Mutating a helical minibinder against CheX

A phenylalanine in a loop of the chemotaxis protein CheX, from Eubacteriales, was the landmark of this site. It lay among methionines in a hydrophobic patch, while a nearby helix offered the polar side chains of a glutamate and an asparagine. The binder was a miniprotein of 73 residues.

Target sequence: MNVEVINPFIQGTKQVLKTVCNVDSKMGKVFVKNKPFDDKLNITIGIFGDIKGKVNYSFDLSVALFIASKMMFMEVTTLDDISKSAICELSNMISGAIATVFSNNDKFVDITPPVFEENFNSCDVEKFISIPLELEPNKIFEINVWIEG

Starting binder sequence: SNIIDYILEILRKGGKDIEKYKEFYIKMLSNLIDKYENSDEFSEEEKKEILDRLKELRSLIKDDKIKEFLERN

Co-folded model of the target and the binder:
Amino acid sequence: MNVEVINPFIQGTKQVLKTVCNVDSKMGKVFVKNKPFDDKLNITIGIFGDIKGKVNYSFDLSVALFIASKMMFMEVTTLDDISKSAICELSNMISGAIATVFSNNDKFVDITPPVFEENFNSCDVEKFISIPLELEPNKIFEINVWIEG
Amino acid sequence: SNIIDYILEILRKGGKDIEKYKEFYIKMLSNLIDKYENSDEFSEEEKKEILDRLKELRSLIKDDKIKEFLERN
């Protein structure tokens, strides 16, 4: 998997986090991950078309509450169905931005509805490229990408 | 205003999923309406303009007319 395929995920995510949460996220070191994230909140989407694969956004509760608070214009202290919906809509906005970046490079992709889940241990993919984005000190929004082929 | 333009951008980015996440959008707008109603930082004229527009958007979402509105504007 080369840098050209990864960049749309990074740029789309950073763009949406800036627009929606007013956060200038700092990219950490990219690494390869072999295990699902236990005890993390996750949003998973599928990607089809010229690129096929899966994307997982993984984060702690404090990150989820931070994002939801920004999106809902209030302090969110517990994660309920509405605040989970806010985070799922963030994922949809990121998907749109990613698709736009791919389109600018003449690649067409379709992206599935997000699935919010606590564990990403039911996936049979072997390896993910993991890109940590620091929103604030100790608030990491991690992008986990697996591309077929 | 800047806030209305920002909300419209959020609604356009929600696109095909606005109706699926209707309760989120209504709550978001309700929270924002509440903030402006209780703010001392704006004149009553400024508040009225912003509140009228936010309430219109919330009503359009409640009535499932927001997509049609966004297409025309």
């Amino acid at each position: 998997m080369n840098v050209e395929v990864i960049n749309p995920f990074i740029q789309g995510t950073k763009q949406v986090l800036k627009t929606v949460c007013n956060v200038d996220s700092k990219m950490g070191k990219v690494f390869v991950k072999n295990k699902p994230f236990d005890d993390k909140l996750n949003i998973t989407i599928g990607i089809f078309g010229d690129i096929k694969g899966k994307v997982n956004y993984s984060f702690d509760l404090s990150v989820a509450l931070f994002i939801a608070s920004k999106m809902m214009f209030m302090e969110v202290t517990t994660l309920d169905d509405i605040s989970k919906s806010a985070i799922c809509e963030l994922s949809n906005m990121i998907s749109g931005a990613i698709a736009t970046v791919f389109s600018n490079n003449d690649k067409f992709v379709d992206i599935t509805p997000p699935v919010f889940e606590e564990n990403f241990n039911s996936c049979d993919v072997e390896k993910f490229i993991s890109i940590p984005l620091e929103l604030e000190p100790n608030k990491i929004f991690e992008i986990n990408v697996w591309i077929e082929g | 205003s800047n806030i209305i333009d920002y909300i419209l951008e959020i609604l356009r980015k929600g696109g095909k999923d606005i109706e699926k996440y209707k309760e989120f959008y209504i709550k978001m707008l309700s929270n924002l309406i509440d903030k402006y109603e209780n703010s001392d930082e704006f004149s009553e004229e400024e508040k009225k303009e912003i509140l009228d527009r936010l309430k219109e958007l919330r009503s359009l979402i409640k009535d499932d007319k927001i997509k049609e509105f966004l297409e025309r504007n």

All structures and binding changes described here were computed, not measured.

In the starting model, binder residues Y6 and I7 of helix 1 and M28 and L32 of helix 2 gathered around that phenylalanine, target F73. Binder F24 lay against target M71, M72, A86 and E89, and binder Y25 and D17 made hydrogen bonds to target E89 and N92, respectively. Each round tried one binder mutation on the baseline, meaning the best design so far, and only improvements were carried forward.

Round 1. The I7V variant, modelled in complex with the target, appeared to be a far weaker binder than the starting design. In helix 1, I7 had rested against target F73, whereas valine, shorter by one carbon, kept no steady contact with the target. This design seemingly depended on the extra reach of isoleucine, and it remained the baseline.

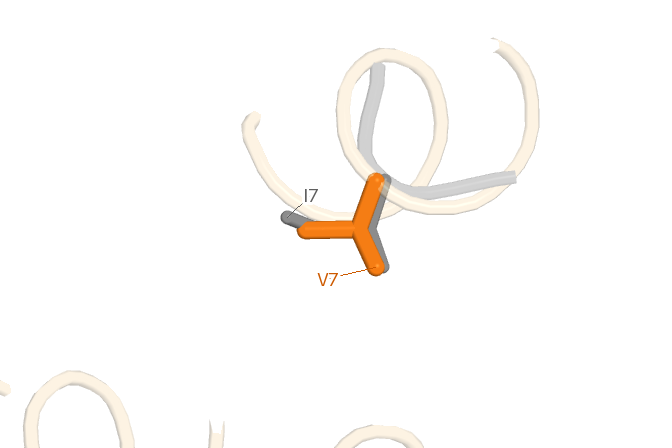
I7V, with the old binder laid onto the new pose, the old side chain in gray and the new in orange; target residues, blue in these close-ups, were too distant to be drawn here. Here and below, any dashes link polar atoms that lie close in one sampled model; the description keeps to bonds found in a majority of the models.

Round 2. Against the target, the K35L variant was predicted to perform far worse than the baseline. K35, in helix 2, had only grazed target F73, and with leucine there the binder could not be placed reliably. A hydrophobic residue beside an aromatic ring sounds attractive, but lysine may have suited a partly exposed position better. So faint a contact did not explain the size of the loss.

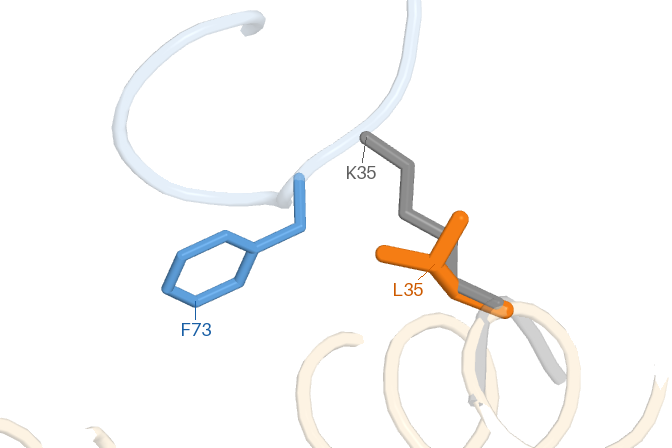
K35L beside target F73, with the variant laid onto the earlier design's pose.

Round 3. As for E9D, the binder ended up binding better in the prediction. Both glutamate and the shorter aspartate, which has the same charge, merely brushed target T19 from helix 1. Elsewhere, binder K13 gained contact with target T19, and binder F24 lost contact with target E89. The shorter side chain may have let K13, one turn away, settle differently, although the contacts gave no clear cause. E9D entered the baseline.

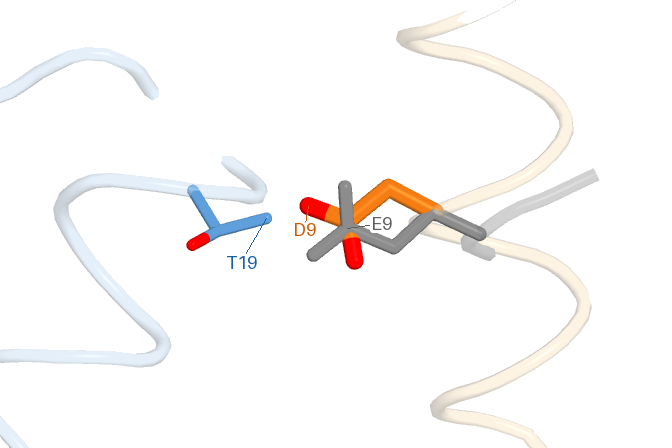
E9D shown with target T19.

Round 4. There was reason to expect that K27E made binding to the target much weaker. K27, in helix 2, had lightly touched target M72 and I82 in this baseline, and the glutamate variant had no dependable binding position. Reversing the charge may have been unfavorable near a target helix bearing acidic residues, but no lost salt bridge accounted for the result.

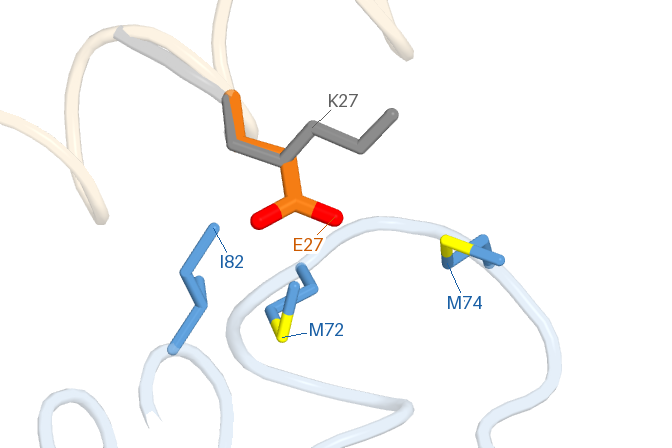
K27E laid onto the earlier design's pose, near target M72, M74 and I82.

Round 5. One would have expected the L32F variant, from its model, to bind the target far more weakly than the baseline. L32 had pressed against target F73 from helix 2, while phenylalanine left the arrangement of the complex uncertain. Aromatic rings can stack favorably, but they need room and a suitable angle, which this position probably did not offer.

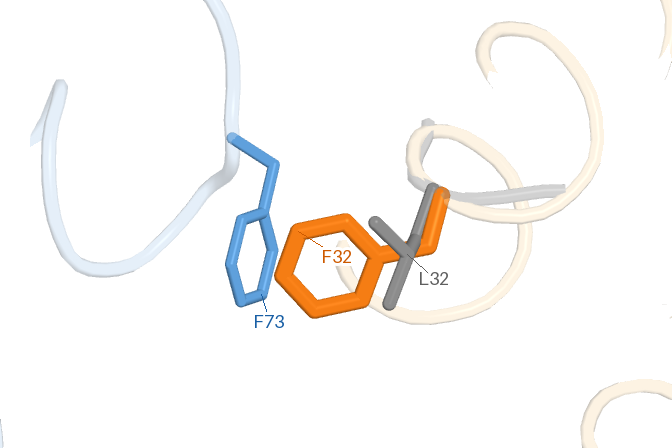
L32F and target F73, with the variant placed on the earlier design's pose.

Round 6. Under I7G, predicted binding to the target was severely impaired. Glycine removed the side chain that had met target F73, and no convincing complex emerged. Glycine also makes the backbone more flexible and tends to destabilize helices, so the mutation may have cost both a hydrophobic contact and some of the order in helix 1.

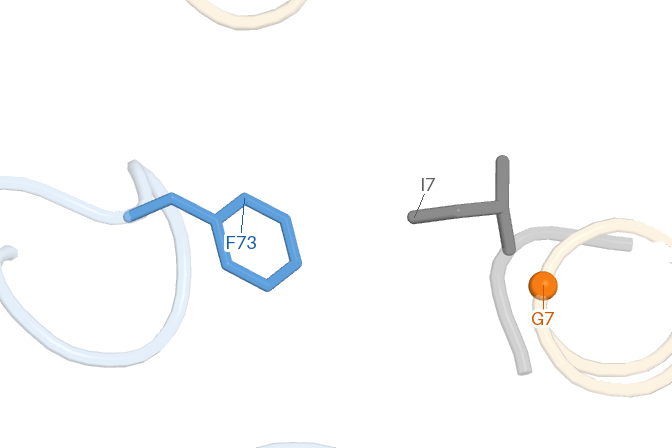
I7G overlaid on the earlier design's pose, with target F73.

Round 7. The G14A variant, modelled with the target, seemed a much weaker binder. G14 of helix 1 had been just within reach of target E89 and M93, and the alanine variant found no reliable placement. Even a methyl group may have been too much for this space. Alternatively, the chain may have needed backbone angles that glycine adopts easily and alanine does not.

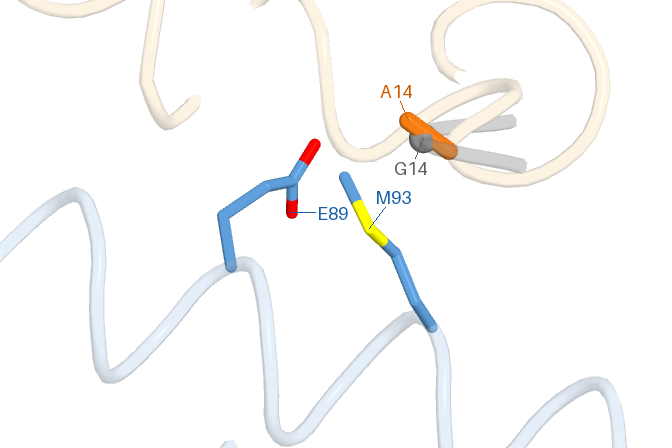
G14A near target E89 and M93, laid onto the earlier design's pose.

Round 8. The L32Y variant performed far worse against the target than the baseline in the computation. The leucine's contact with target F73 gave way to a complex too uncertain to interpret. Tyrosine and phenylalanine had now fared alike here, suggesting that the trouble lay in the bulky, rigid ring they share more than in the hydroxyl.

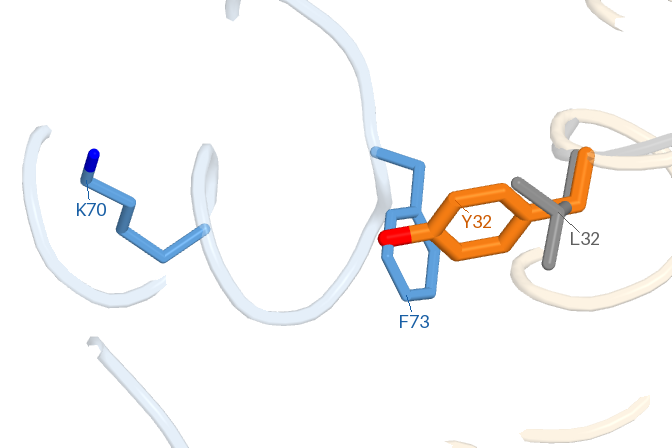
L32Y placed on the earlier design's pose, beside target K70 and F73.

Round 9. With Y6F, the binder ended up with worse predicted binding. From helix 1, Y6 had hydrogen-bonded to the backbone of target T19 and V20 while leaning on T19 and F73. Phenylalanine lay against T19, V20 and F73, but lacked the hydroxyl for those bonds. Binder I3, I10 and F24 gained contacts with target F73, M93 and E89, respectively, and binder K13 lost target T19. The added packing apparently could not replace the hydrogen bonds, so Y6 stayed.

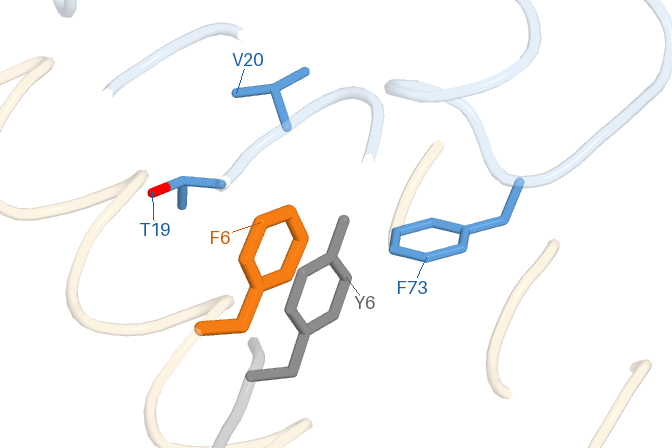
Y6F among target T19, V20 and F73.

Round 10. The model gave reason to expect that F24Y made binding much weaker. F24 of helix 2 had nestled among target M71, M72 and A86, and with tyrosine the binder had no well-defined position. Those neighbours are nonpolar, so the added hydroxyl may have been crowded, or stripped of water without finding a hydrogen-bonding partner. At binder position 6, by contrast, a hydroxyl had the target's backbone to pair with.

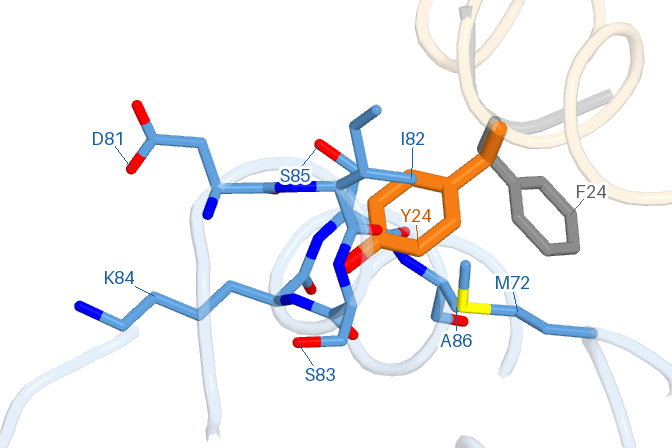
F24Y laid onto the earlier design's pose, with target M72 and the stretch from D81 to A86.

Round 11. Compared with the baseline, the Y25L variant was expected to bind the target far more weakly. Y25, in helix 2, had both lain against target E89 and hydrogen-bonded to it. The leucine variant yielded no trustworthy arrangement. Leucine is shorter and its side chain cannot donate a hydrogen bond, which plausibly left the target's carboxylate without a partner.

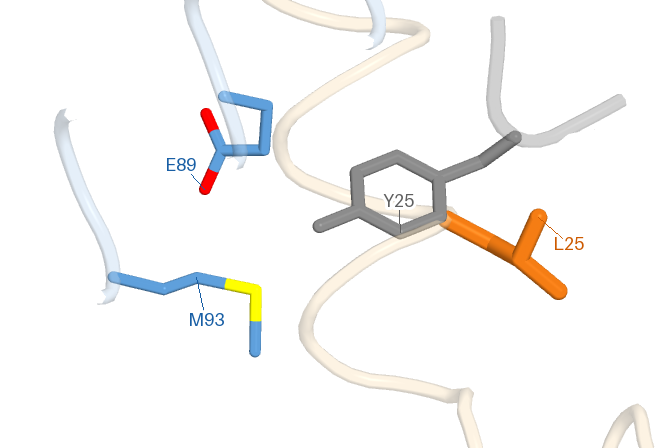
Y25L shown with target E89 and M93.

Round 12. Under K35R, computed binding to the target was greatly impaired. Lysine had made only glancing contact with target F73, yet with arginine the docking became uncertain. Since arginine keeps the positive charge, loss of charge could not explain both this result and that of K35L. The slender shape of lysine may also have mattered, but the contacts left the question open.

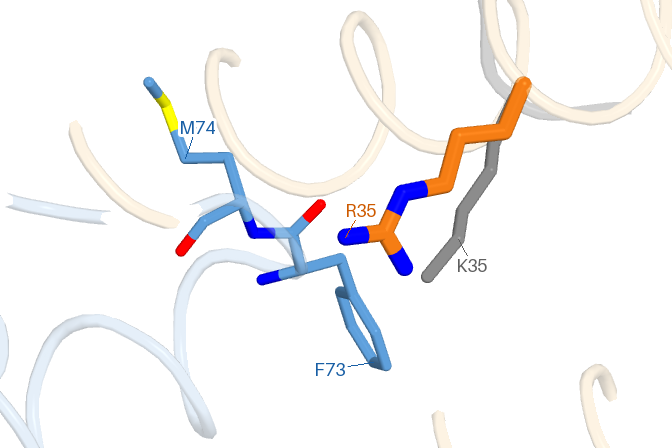
K35R overlaid on the earlier design's pose, near target F73 and M74.

Round 13. Modelled in complex with the target, the I18K variant looked like a far weaker binder. I18, in helix 2, had scarcely reached target E89. Lysine could in principle pair with that glutamate, but no credible complex supported such a salt bridge. The isoleucine may have helped hold the binder's own helices together, a role that target contacts would not reveal.

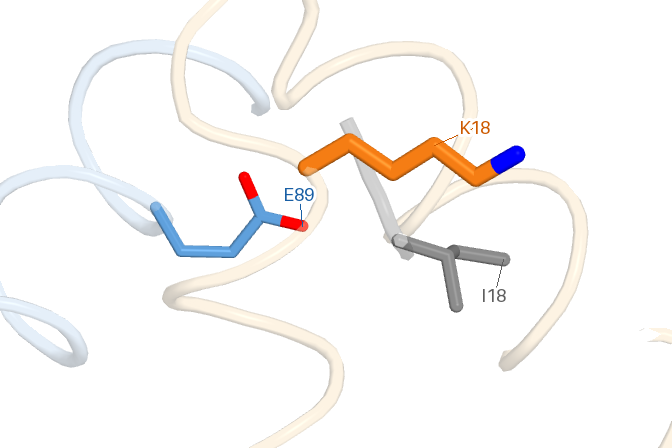
I18K and target E89, with the variant laid onto the earlier design's pose.

Round 14. Against the target, the K13L variant was predicted to perform better than the baseline. Leucine sat in helix 1 against target T19 and M93, just as lysine had. It probably suited the threonine methyl group and the methionine better because it brought no charge to them. Meanwhile, binder Y21 replaced binder D17 as the hydrogen-bonding partner of target N92, and binder F24 regained contact with target E89. K13L joined E9D in the baseline.

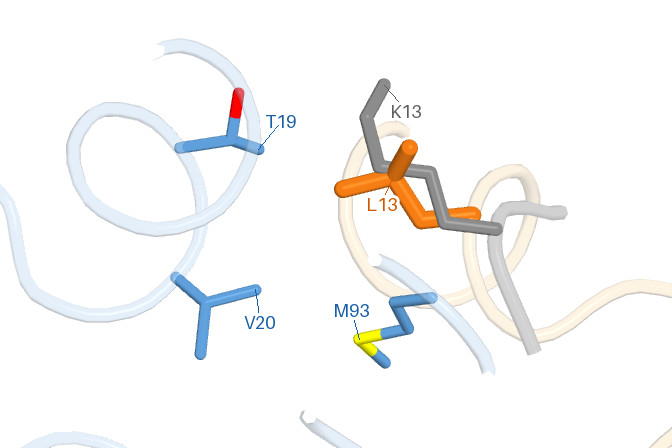
K13L among target T19, V20 and M93.

Round 15. As for M28R, the binder ended up binding far worse in the model. M28 of helix 2 had formed part of the hydrophobic cradle around target F73, and the arginine variant could not be positioned with confidence. Both side chains are long and flexible, but arginine ends in a charged group that was probably costly to bury there.

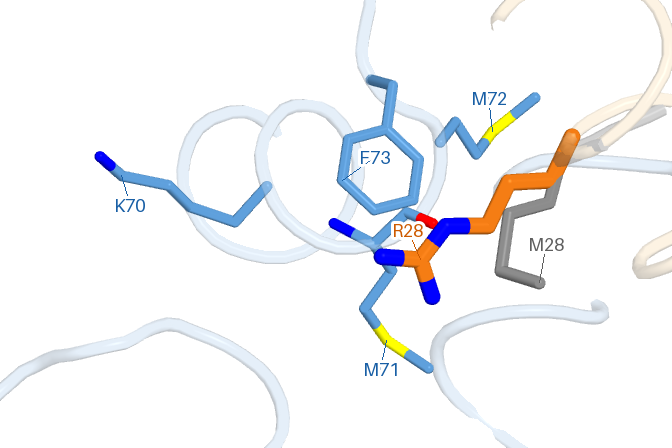
M28R placed on the earlier design's pose, with target K70, M71, M72 and F73.

Round 16. There was reason to expect that F42Y made binding neither stronger nor weaker. Position 42 lay in a binder loop, where neither ring had any lasting contact with the target. The same substitution that had been so costly at F24 seemed to matter little away from the interface. With no advantage, it was not carried forward.

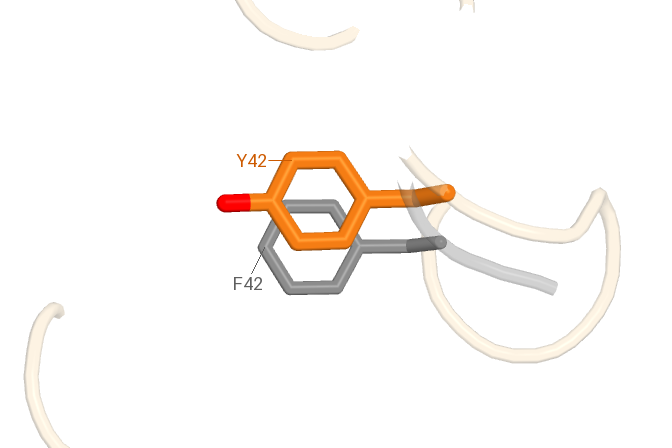
F42Y, with no target residue close enough to be drawn.

Round 17. One would have expected I7V, now made on the E9D/K13L baseline, to leave the binder holding the target about as tightly as before. Valine again lost the isoleucine's contact with target F73, but this time binder I10 came against the ring. That compensation, or the support of L13, may explain the difference from round 1. A mutation's predicted effect evidently depended on the sequence around it. The baseline kept I7.

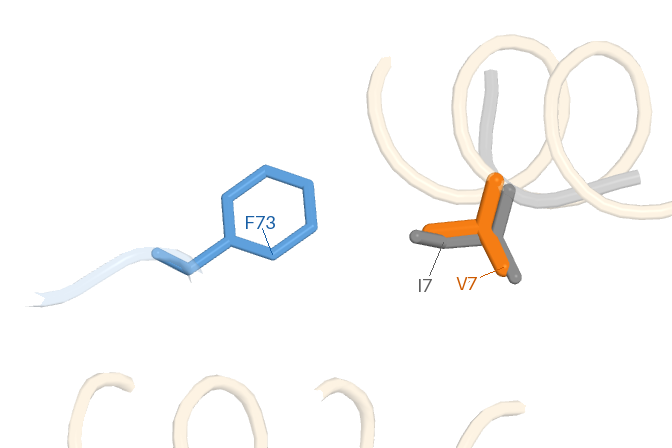
I7V shown with target F73.

Round 18. Under Y25W, modelled binding to the target was sharply impaired. Tyrosine had supplied a ring and a hydrogen bond to target E89, whereas tryptophan left the binder without a settled position. Tryptophan can also donate a hydrogen bond, but from a larger ring and in another direction. Together with Y25L, this suggested that the position needed the particular size and hydroxyl placement of tyrosine.

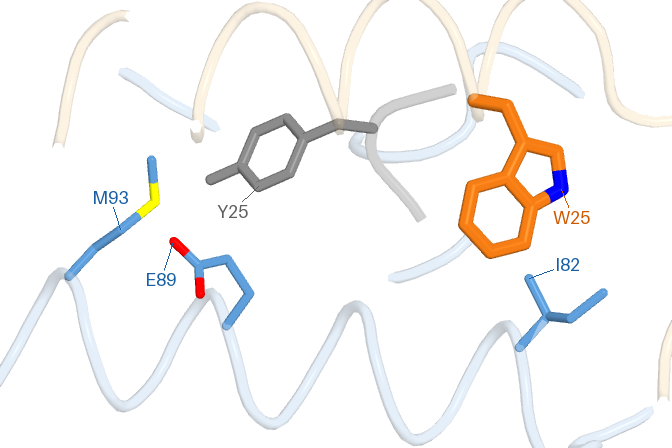
Y25W with target I82, E89 and M93.

The best design overall was E9D/K13L. It was predicted to bind far better than the starting design, and its interface was modelled with confidence.

Final binder sequence: SNIIDYILDILRLGGKDIEKYKEFYIKMLSNLIDKYENSDEFSEEEKKEILDRLKELRSLIKDDKIKEFLERN

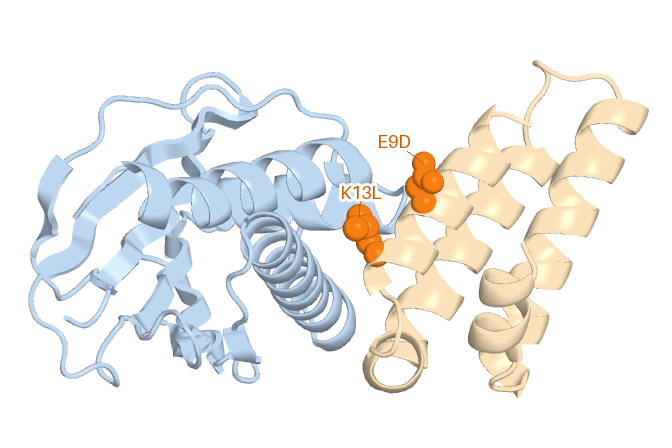
The whole final complex, with the target in pale blue, the binder in pale orange and the side chains changed by E9D/K13L as orange spheres.

The predictions favored a close hydrophobic fit around target F73, supplied by binder Y6, I7, M28 and L32, with F24 as a plain aromatic ring against target M71, M72 and A86. They preferred leucine to lysine at binder position 13, facing target T19 and M93, and aspartate to glutamate at position 9, for less evident reasons. Tyrosine was favored where its hydroxyl had a partner: binder Y6 with the backbone of target T19 and V20, and binder Y25 with target E89. Binder Y21 and N31 added hydrogen bonds to target N92 and the M72 backbone, respectively, although neither position was varied.

On the binder, the predictions argued against aromatic rings at 32, arginine at 28, a hydroxyl at 24 and glycine at 7, where valine was tolerated only in the improved design. They also favored keeping G14, I18, K27 and K35, where even light contact with the target did not make a residue safe to replace.